# An antibody interface with a Fibrobacter DUF4258 protein

## The starting design

The starting design is an antibody Fv that lies across several strands and an adjoining helix of a DUF4258 domain-containing protein from Fibrobacter. All structures and binding outcomes described here are computed, not measured. Residues are numbered sequentially along each chain.

Target: MNIKISEHAKQRMDERGVSEEQVRNFFDSNEPISYWKISDFDNSVILVDTVFDGCKFRLVYNALTDTLITLFPRR

Starting design: VH: QVQLQQSGPRLVRPSQTLSLTCAISGDSISNGKAYWSWIRQSPSRGLEWLGRTHGDPDYDNDYAVSVKSRITVNPDTSRNQFTLQLNSVTPEDTALYYCARGEVNLGGRRYAFGAYWGQGTLVTVSS VL: QSALTQPASVSGSPGQSITISCTGTSSDIGSGIFVNWYQQHPDKAPKVLLYEVSKRPSGVSSRFSGSKSGNTASLTISGLQAEDQADYHCSSAAGGNTWVFGGGTKLTVL

In silico complex, binder last:
Amino acid sequence: MNIKISEHAKQRMDERGVSEEQVRNFFDSNEPISYWKISDFDNSVILVDTVFDGCKFRLVYNALTDTLITLFPRR
Amino acid sequence: QVQLQQSGPRLVRPSQTLSLTCAISGDSISNGKAYWSWIRQSPSRGLEWLGRTHGDPDYDNDYAVSVKSRITVNPDTSRNQFTLQLNSVTPEDTALYYCARGEVNLGGRRYAFGAYWGQGTLVTVSS
Amino acid sequence: QSALTQPASVSGSPGQSITISCTGTSSDIGSGIFVNWYQQHPDKAPKVLLYEVSKRPSGVSSRFSGSKSGNTASLTISGLQAEDQADYHCSSAAGGNTWVFGGGTKLTVL
């Protein structure tokens, strides 16, 4: 899967120590997602929870444009 | 292979609670990787998605607006099943009820529900 | 009453193509990609036919195709066969991580 990573997402990844390789490996996985939901604001956007290096993150992904918009840590 | 087996009463009186059970084999409700849903079908309303559970207490269930005030979907990890409770039923709740499993992955299938279906349970709400 | 509008019935002869429409609003069909189609034979549970507007699960014939424009999704069945006689249902994400269905379409193969 060849996703686009927005400049905003790249900045968030740098701030949180998440590599482009980790993100691409996650999106290239055929494993079922442990949690996802459709955004309340845009039916093309999904919120996806995953773990990078033992830390929980929520990814904001536009499934129409195949673009990671941003990510942020979860507790 | 994943199979969903439904059970529950087929006749319920108005104002009572409709309770149905969906037992899971070939998968675990506690694996946190699937969505477990209830859908019903009637001649007057067609198919209606009622709600789902993730099976993980860290995540809220989602319910259809039309039933949100009356519905609960409960996972039961010890019995590998999930239940539907629909309170204060009326004859308009008469329908064929299905449970279903959904699976989502980013590289392929994003079936939020309906990848696997139970056999259906016809519930009549009548005096 | 269903949130999405489908014709109550359509018919076609073997070998023909038919199209079933599913019309919603900008809050469901019009705003996203999570539109599914289900095929349901008599006395059977529905089965996923298409997901994400036009994607086919493994094992679904390429005779089934889907599209959407604005607030309307479409299912097209080409090379109509007798076993295609069934009910067809559309569904869409509808905000707040909820889902709605169309009223269903009975396809008759003449």
């Amino acid at each position: 899967m060849n996703i686009k990573i927005s400049e905003h997402a790249k900045q968030r990844m740098d701030e949180r120590g998440v590599s482009e390789e980790q993100v691409r490996n996650f999106f290239d996985s055929n494993e079922p997602i442990s949690y996802w939901k459709i955004s309340d604001f845009d039916n093309s956007v999904i919120l996806v929870d995953t773990v990078f290096d033992g830390c929980k993150f929520r990814l904001v992904y536009n499934a129409l444009t195949d673009t990671l918009i941003t990510l942020f840590p979860r507790r | 292979q994943v199979q969903l087996q439904q059970s529950g009463p087929r006749l319920v009186r108005p104002s009572q609670t409709l309770s149905l059970t969906c037992a899971i084999s070939g998968d675990s409700i506690s694996n946190g990787k699937a969505y477990w849903s209830w859908i019903r079908q009637s001649p007057s309303r067609g198919l209606e998605w009622l709600g789902r559970t993730h099976g993980d207490p860290d995540y809220d269930n989602d319910y259809a607006v039309s039933v949100k005030s009356r519905i609960t979907v409960n996972p039961d990890t010890s019995r590998n099943q999930f239940t539907l409770q629909l309170n204060s039923v009326t004859p308009e709740d008469t329908a064929l009820y299905y449970c279903a499993r959904g699976e989502v992955n980013l590289g392929g299938r994003r079936y939020a529900f309906g990848a696997y279906w139970g056999q259906g349970t016809l519930v009549t709400v009548s005096s | 009453q269903s949130a999405l509008t489908q014709p109550a019935s359509v018919s076609g002869s073997p070998g023909q193509s038919i199209t079933i429409s599913c019309t919603g609003t900008s809050s469901d069909i019009g705003s996203g990609i999570f539109v599914n189609w289900y095929q349901q034979h008599p006395d059977k549970a529905p089965k996923v036919l298409l997901y994400e507007v036009s994607k086919r699960p493994s094992g679904v014939s390429s005779r089934f195709s889907g599209s959407k424009s604005g607030n309307t999704a479409s299912l097209t069945i080409s090379g109509l066969q007798a076993e295609d006689q069934a009910d067809y249902h559309c569904s869409s994400a509808a905000g707040g991580n909820t889902w709605v269905f169309g009223g269903g379409t009975k396809l008759t193969v003449l």

Heavy-chain Tyr35, Val104 and Ala112 gather around target Trp36, while heavy-chain His54 and Tyr59 meet target Tyr35. Heavy-chain Leu106 reaches a hydrophobic patch formed by target Phe26, Phe27 and Val48. Light-chain Phe34 and Trp99 cover target Ile38, and the light-chain loops hydrogen-bond to target Asn43. This design is the first reference, and each mutant is made from and compared with the reference then current.

## Heavy-chain loops over the target strands

Heavy-chain Lys33→Ser leaves predicted binding about the same. A salt bridge to target Glu31 gives way to contact with target Ile33 and a backbone hydrogen bond to target Trp36, while light-chain Ser31 loses its bond to target Ser44. Gains and losses may cancel, and the reference stands.

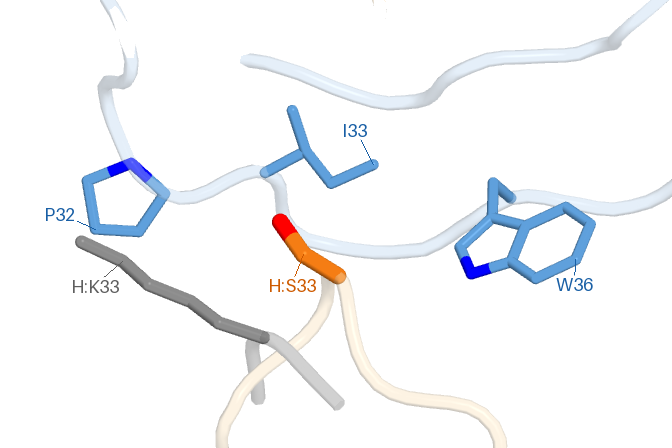
Heavy-chain Lys33→Ser with the old binder overlaid on the new pose, showing the old side chain in gray, the new in orange, and target Pro32, Ile33 and Trp36 in blue. Only one of the repeated predictions is pictured each time, with dashes for its possible hydrogen bonds; the description keeps to bonds found in a majority of the models.

Heavy-chain Ala112→Val is also predicted to be neutral and is not retained. Valine gives up alanine's contact with target Trp36, and heavy-chain His54 leaves target Tyr35, suggesting that neither contact is decisive.

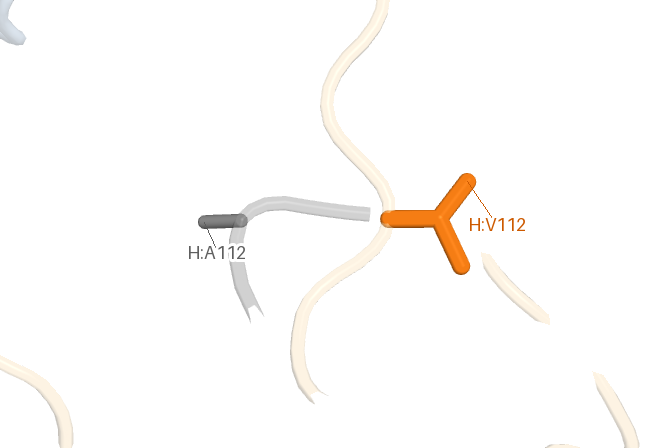
Heavy-chain Ala112→Val in overlaid poses, with no target residue near enough to draw.

The heavy-chain Tyr59→Ile mutant is expected to be a weaker binder. Tyrosine rests against target Tyr35 and Asp49 and hydrogen-bonds to the latter. Isoleucine has neither ring nor hydroxyl, a plausible cause, although the mutant cannot be positioned reliably enough to confirm what is lost.

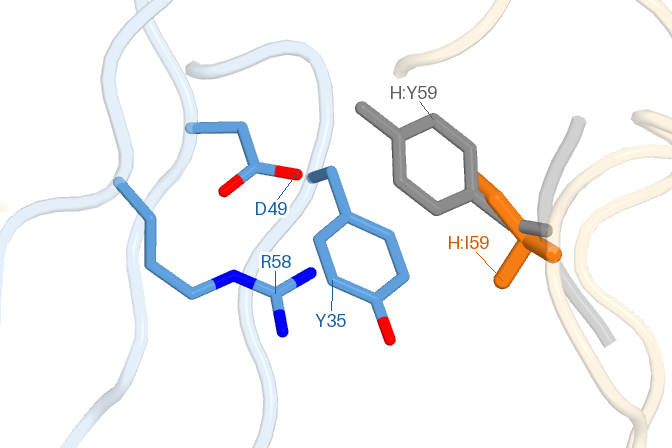
Heavy-chain Tyr59→Ile beside target Tyr35, Asp49 and Arg58.

Heavy-chain Leu106→Asp is predicted to destabilize the complex. Leucine lies against target Phe26, Phe27 and Val48, whereas aspartate finds no lasting partner, probably because burying a carboxylate there is costly. Heavy-chain Tyr111 gains contact with target Trp36 and Ile46, but heavy-chain Val104 loses that tryptophan.

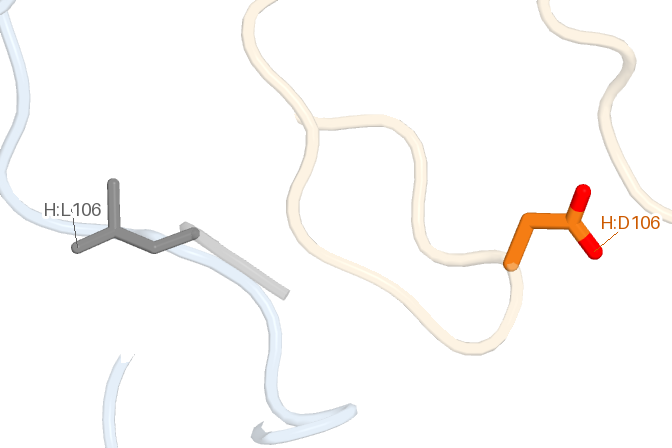
Heavy-chain Leu106→Asp in overlaid poses, with no target residue within drawing distance.

Together, heavy-chain Lys33→Ser, Asp56→Asn and Ala115→Asp are predicted to stabilize the complex, and all three enter the reference. Ser33 repeats its earlier contacts, while positions 56 and 115 have no persistent target contact before or after. CDR-H3 nevertheless engages more fully: its Gly107 forms a backbone hydrogen bond with target Ser29, its Arg109 a salt bridge with target Asp66, and its Tyr111 a contact with target Ile46. Since Ser33 alone is neutral, the other mutations may help indirectly by repositioning the loop, but neither can be credited individually.

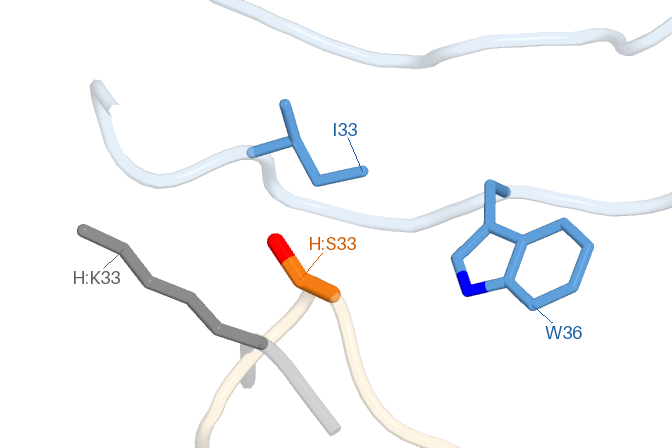
Heavy-chain Lys33→Ser from the triple mutant in overlaid poses, with target Ile33 and Trp36.

## The hydrophobic patch and the edge of CDR-H1

With heavy-chain Leu106→Val, the Fv is expected to be a weaker binder. Valine still reaches target Phe26, Phe27 and Val48, but heavy-chain Arg109 loses its hydrogen bond to the target Phe27 backbone, and heavy-chain Tyr111 leaves target Ile46. The shorter side chain may hold the patch only by pulling the loop out of place.

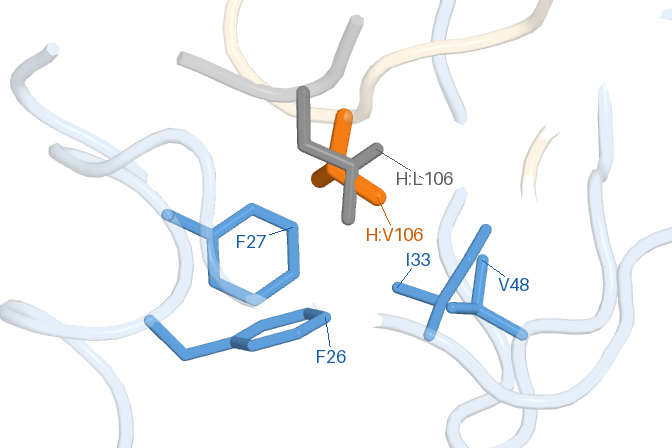
Heavy-chain Leu106→Val among target Phe26, Phe27, Ile33 and Val48.

Heavy-chain Gly32→Asp lowers the predicted stability of the complex. Glycine skims the target from Ile33 to Trp36. Aspartate presses against target Ser34 and heavy-chain Ser33 gains target Pro32, but heavy-chain His54 leaves target Tyr35, and the same Arg109 and Tyr111 contacts disappear from CDR-H3.

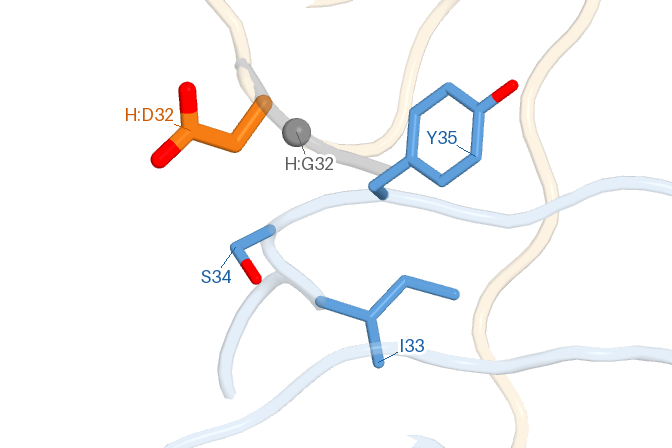
Heavy-chain Gly32→Asp alongside target Ile33, Ser34 and Tyr35.

Heavy-chain Gly32→Val is likewise expected to give a weaker binder. Valine only grazes target Ile33, and despite new contacts to target Asn30 and Pro32 elsewhere, those CDR-H3 interactions are lost again. Similar results with charged and nonpolar residues suggest that bulk here shifts the binder.

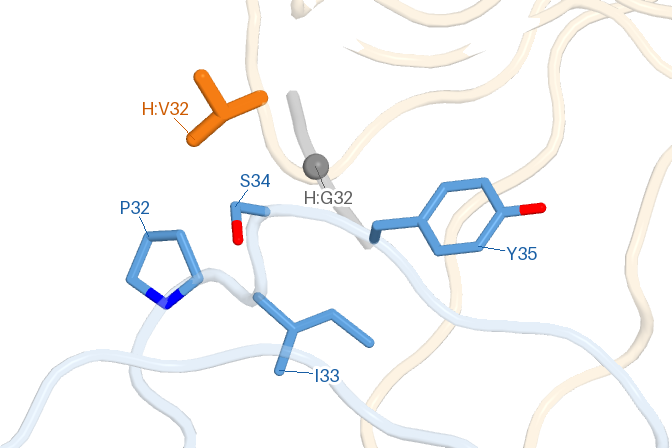
Heavy-chain Gly32→Val alongside target Pro32, Ile33, Ser34 and Tyr35.

## The CDR-H3 tip and the neighboring light-chain surface

Heavy-chain Gly108→Glu is expected to make a stronger binder, and this mutant becomes the reference. Glycine brushes target Asn30, and glutamate adds only a glancing approach to target Met1. These contacts do not explain the gain.

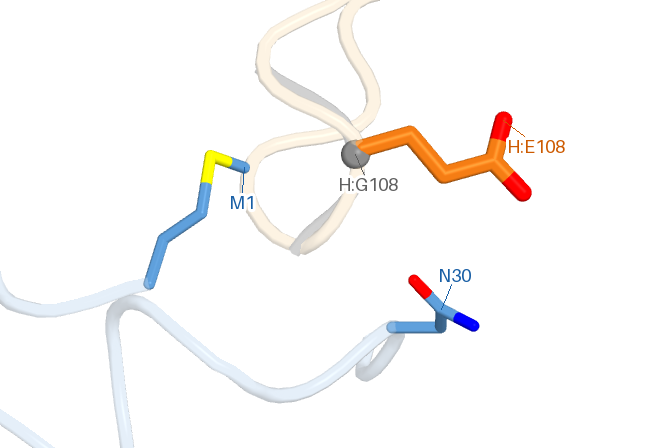
Heavy-chain Gly108→Glu near target Met1 and Asn30.

Predicted binding hardly changes with heavy-chain Glu108→Leu, so glutamate stays. Leucine just reaches target Met1, and heavy-chain Tyr35 gains contact with target Tyr35. Charge therefore seems unimportant at this position, and either side chain may help by restraining a loop that glycine leaves flexible.

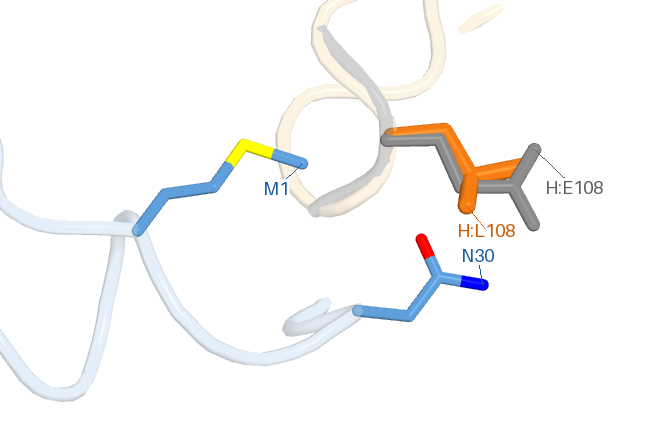
Heavy-chain Glu108→Leu near target Met1 and Asn30.

Light-chain Phe34→Glu is predicted to destabilize the complex. The ring spans target Ile38, Asn43, Ser44 and Ile46, and glutamate holds none of them. Heavy-chain Arg109 also trades close packing with target Asp66 for a hydrogen bond to target Tyr61. A carboxylate is probably a poor cover for the two isoleucines.

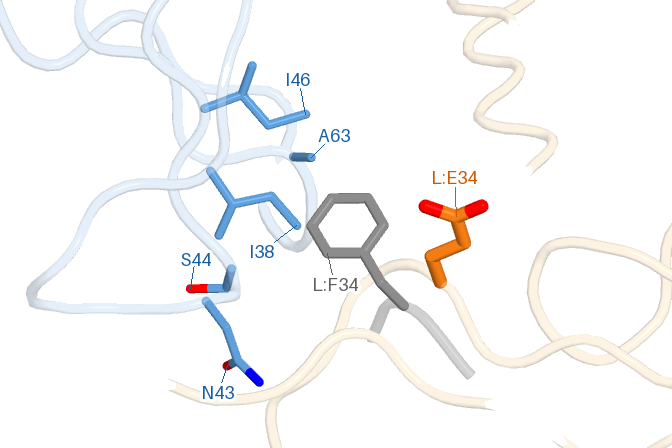
Light-chain Phe34→Glu facing target Ile38, Asn43, Ser44, Ile46 and Ala63.

The mutant combining heavy-chain Tyr59→Trp, Arg109→Val and Tyr111→Asn is expected to be a far weaker binder. Tryptophan keeps contact with target Tyr35 but lacks the tyrosine's hydrogen bonds to target Asp49 and Arg74. Valine touches only target Ile46, whereas arginine lies against target Met1 and Phe27, bonds to the latter's backbone and forms salt bridges with target Asp28 and Asp66. Asparagine abandons target Ile46 and Ala63, and hydrogen bonds to the backbone of target Ser29 and Ser34 also vanish. Both polar and nonpolar interactions suffer, and the cost cannot be assigned to any one mutation.

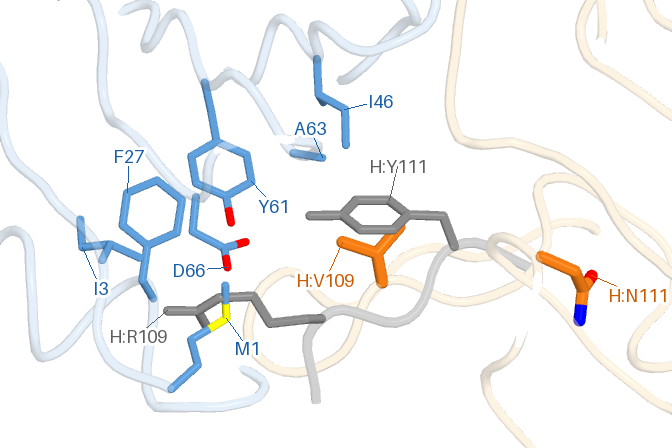
Heavy-chain Arg109→Val and Tyr111→Asn with target Met1, Ile3, Phe27, Ile46, Tyr61, Ala63 and Asp66.

Heavy-chain Tyr111→Phe is predicted to leave stability about unchanged, and tyrosine is kept. The ring stays on target Ile46 while exchanging target Ala63 for Tyr61, which suggests that the hydroxyl is dispensable.

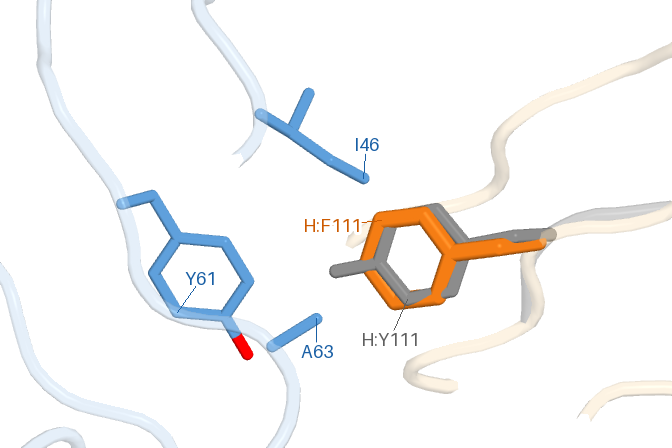
Heavy-chain Tyr111→Phe against target Ile46, Tyr61 and Ala63.

## Contacts along the target backbone

The heavy-chain Gly32→Ala mutant is expected to bind about as well as the reference and is not adopted. Alanine turns glycine's loose approach into contact with target Ser34, while heavy-chain His54 and Gly107 lose their hydrogen bonds to the backbone of target Ser34 and Ser29. The site apparently accommodates a methyl group better than the larger aspartate or valine.

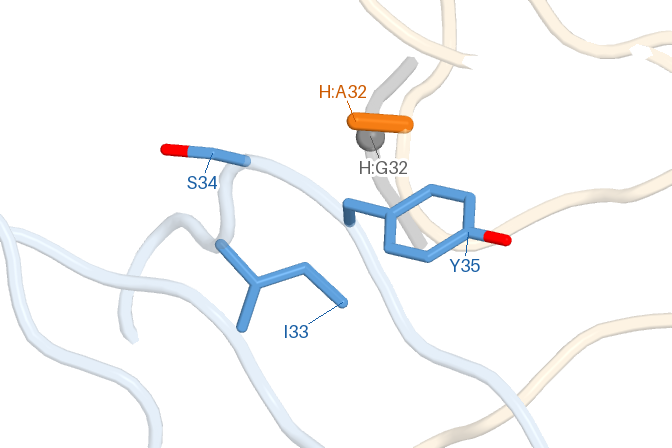
Heavy-chain Gly32→Ala alongside target Ile33, Ser34 and Tyr35.

Heavy-chain Gly107→Ser makes little difference to predicted binding, and glycine remains. The backbone hydrogen bond with target Ser29 is replaced by packing against target Asp28 and Ser29, seemingly an even exchange.

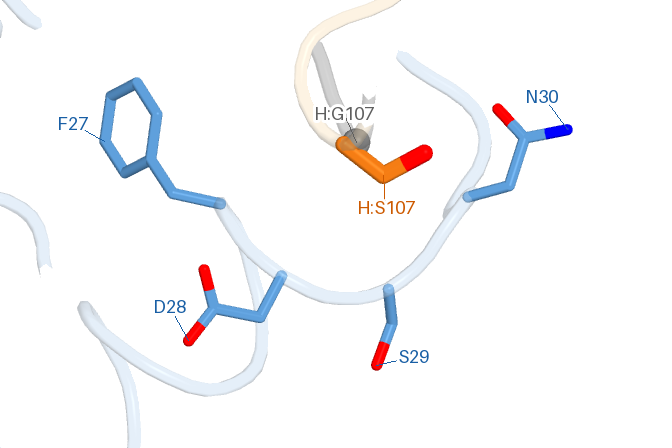
Heavy-chain Gly107→Ser beside target Phe27, Asp28, Ser29 and Asn30.

Heavy-chain Tyr35→Gln is predicted to stabilize the complex and is carried forward. Glutamine preserves both the packing against target Trp36 and the hydrogen bond to its backbone, but drops a hydrogen bond to target Tyr35. Heavy-chain His54 and Gly107 also lose their bonds to the target backbone. The contacts alone do not account for the improvement, though a slimmer, flexible amide may reach the strand with less strain.

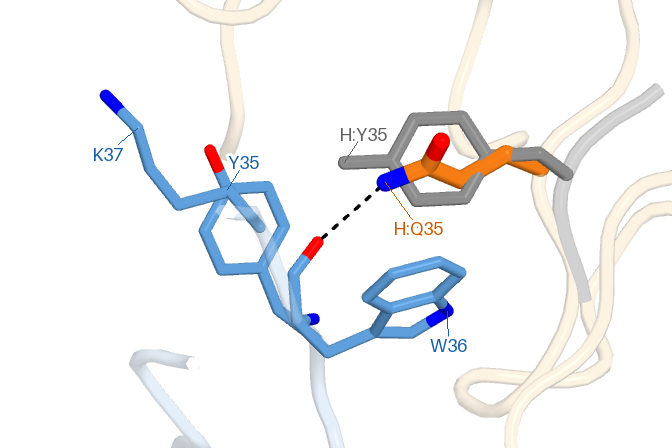
Heavy-chain Tyr35→Gln beside target Tyr35, Trp36 and Lys37.

## The interface as a whole

The best design carries heavy-chain Lys33→Ser, Tyr35→Gln, Asp56→Asn, Gly108→Glu and Ala115→Asp, with no light-chain mutations. It is expected to be a far stronger binder than the starting design, and its interface is modelled with confidence.

Final design: VH: QVQLQQSGPRLVRPSQTLSLTCAISGDSISNGSAQWSWIRQSPSRGLEWLGRTHGNPDYDNDYAVSVKSRITVNPDTSRNQFTLQLNSVTPEDTALYYCARGEVNLGERRYAFGDYWGQGTLVTVSS VL: QSALTQPASVSGSPGQSITISCTGTSSDIGSGIFVNWYQQHPDKAPKVLLYEVSKRPSGVSSRFSGSKSGNTASLTISGLQAEDQADYHCSSAAGGNTWVFGGGTKLTVL

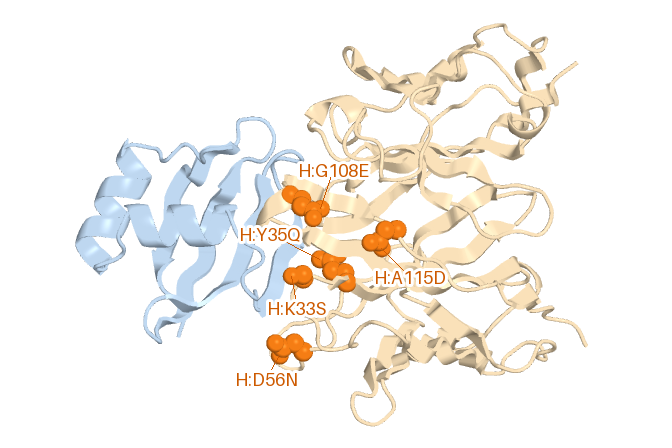
The final complex, with the target in pale blue, the binder in pale orange and the side chains that differ from the start as orange spheres.

The predictions favor a binder that covers the target's nonpolar surfaces with well-fitted side chains. These are leucine at heavy-chain 106 for target Phe26, Phe27 and Val48, phenylalanine at light-chain 34 for target Ile38 and Ile46, and tyrosine or phenylalanine at heavy-chain 111. Around them, the favored polar partners are heavy-chain Tyr59, with a ring for target Tyr35 and a hydroxyl for target Asp49, and heavy-chain Gln35 for the backbone of target Trp36. Heavy-chain Arg109 complements target Asp28 and Asp66, although its contribution is never isolated.

Beyond the main contacts, the predictions prefer glutamate or leucine to glycine at heavy-chain 108, and they support heavy-chain Ser33, Asn56 and Asp115 as a set. They argue against acidic residues at heavy-chain 106 or light-chain 34, against shortening heavy-chain Leu106 or replacing heavy-chain Tyr59 with isoleucine, and against side chains larger than alanine at heavy-chain 32.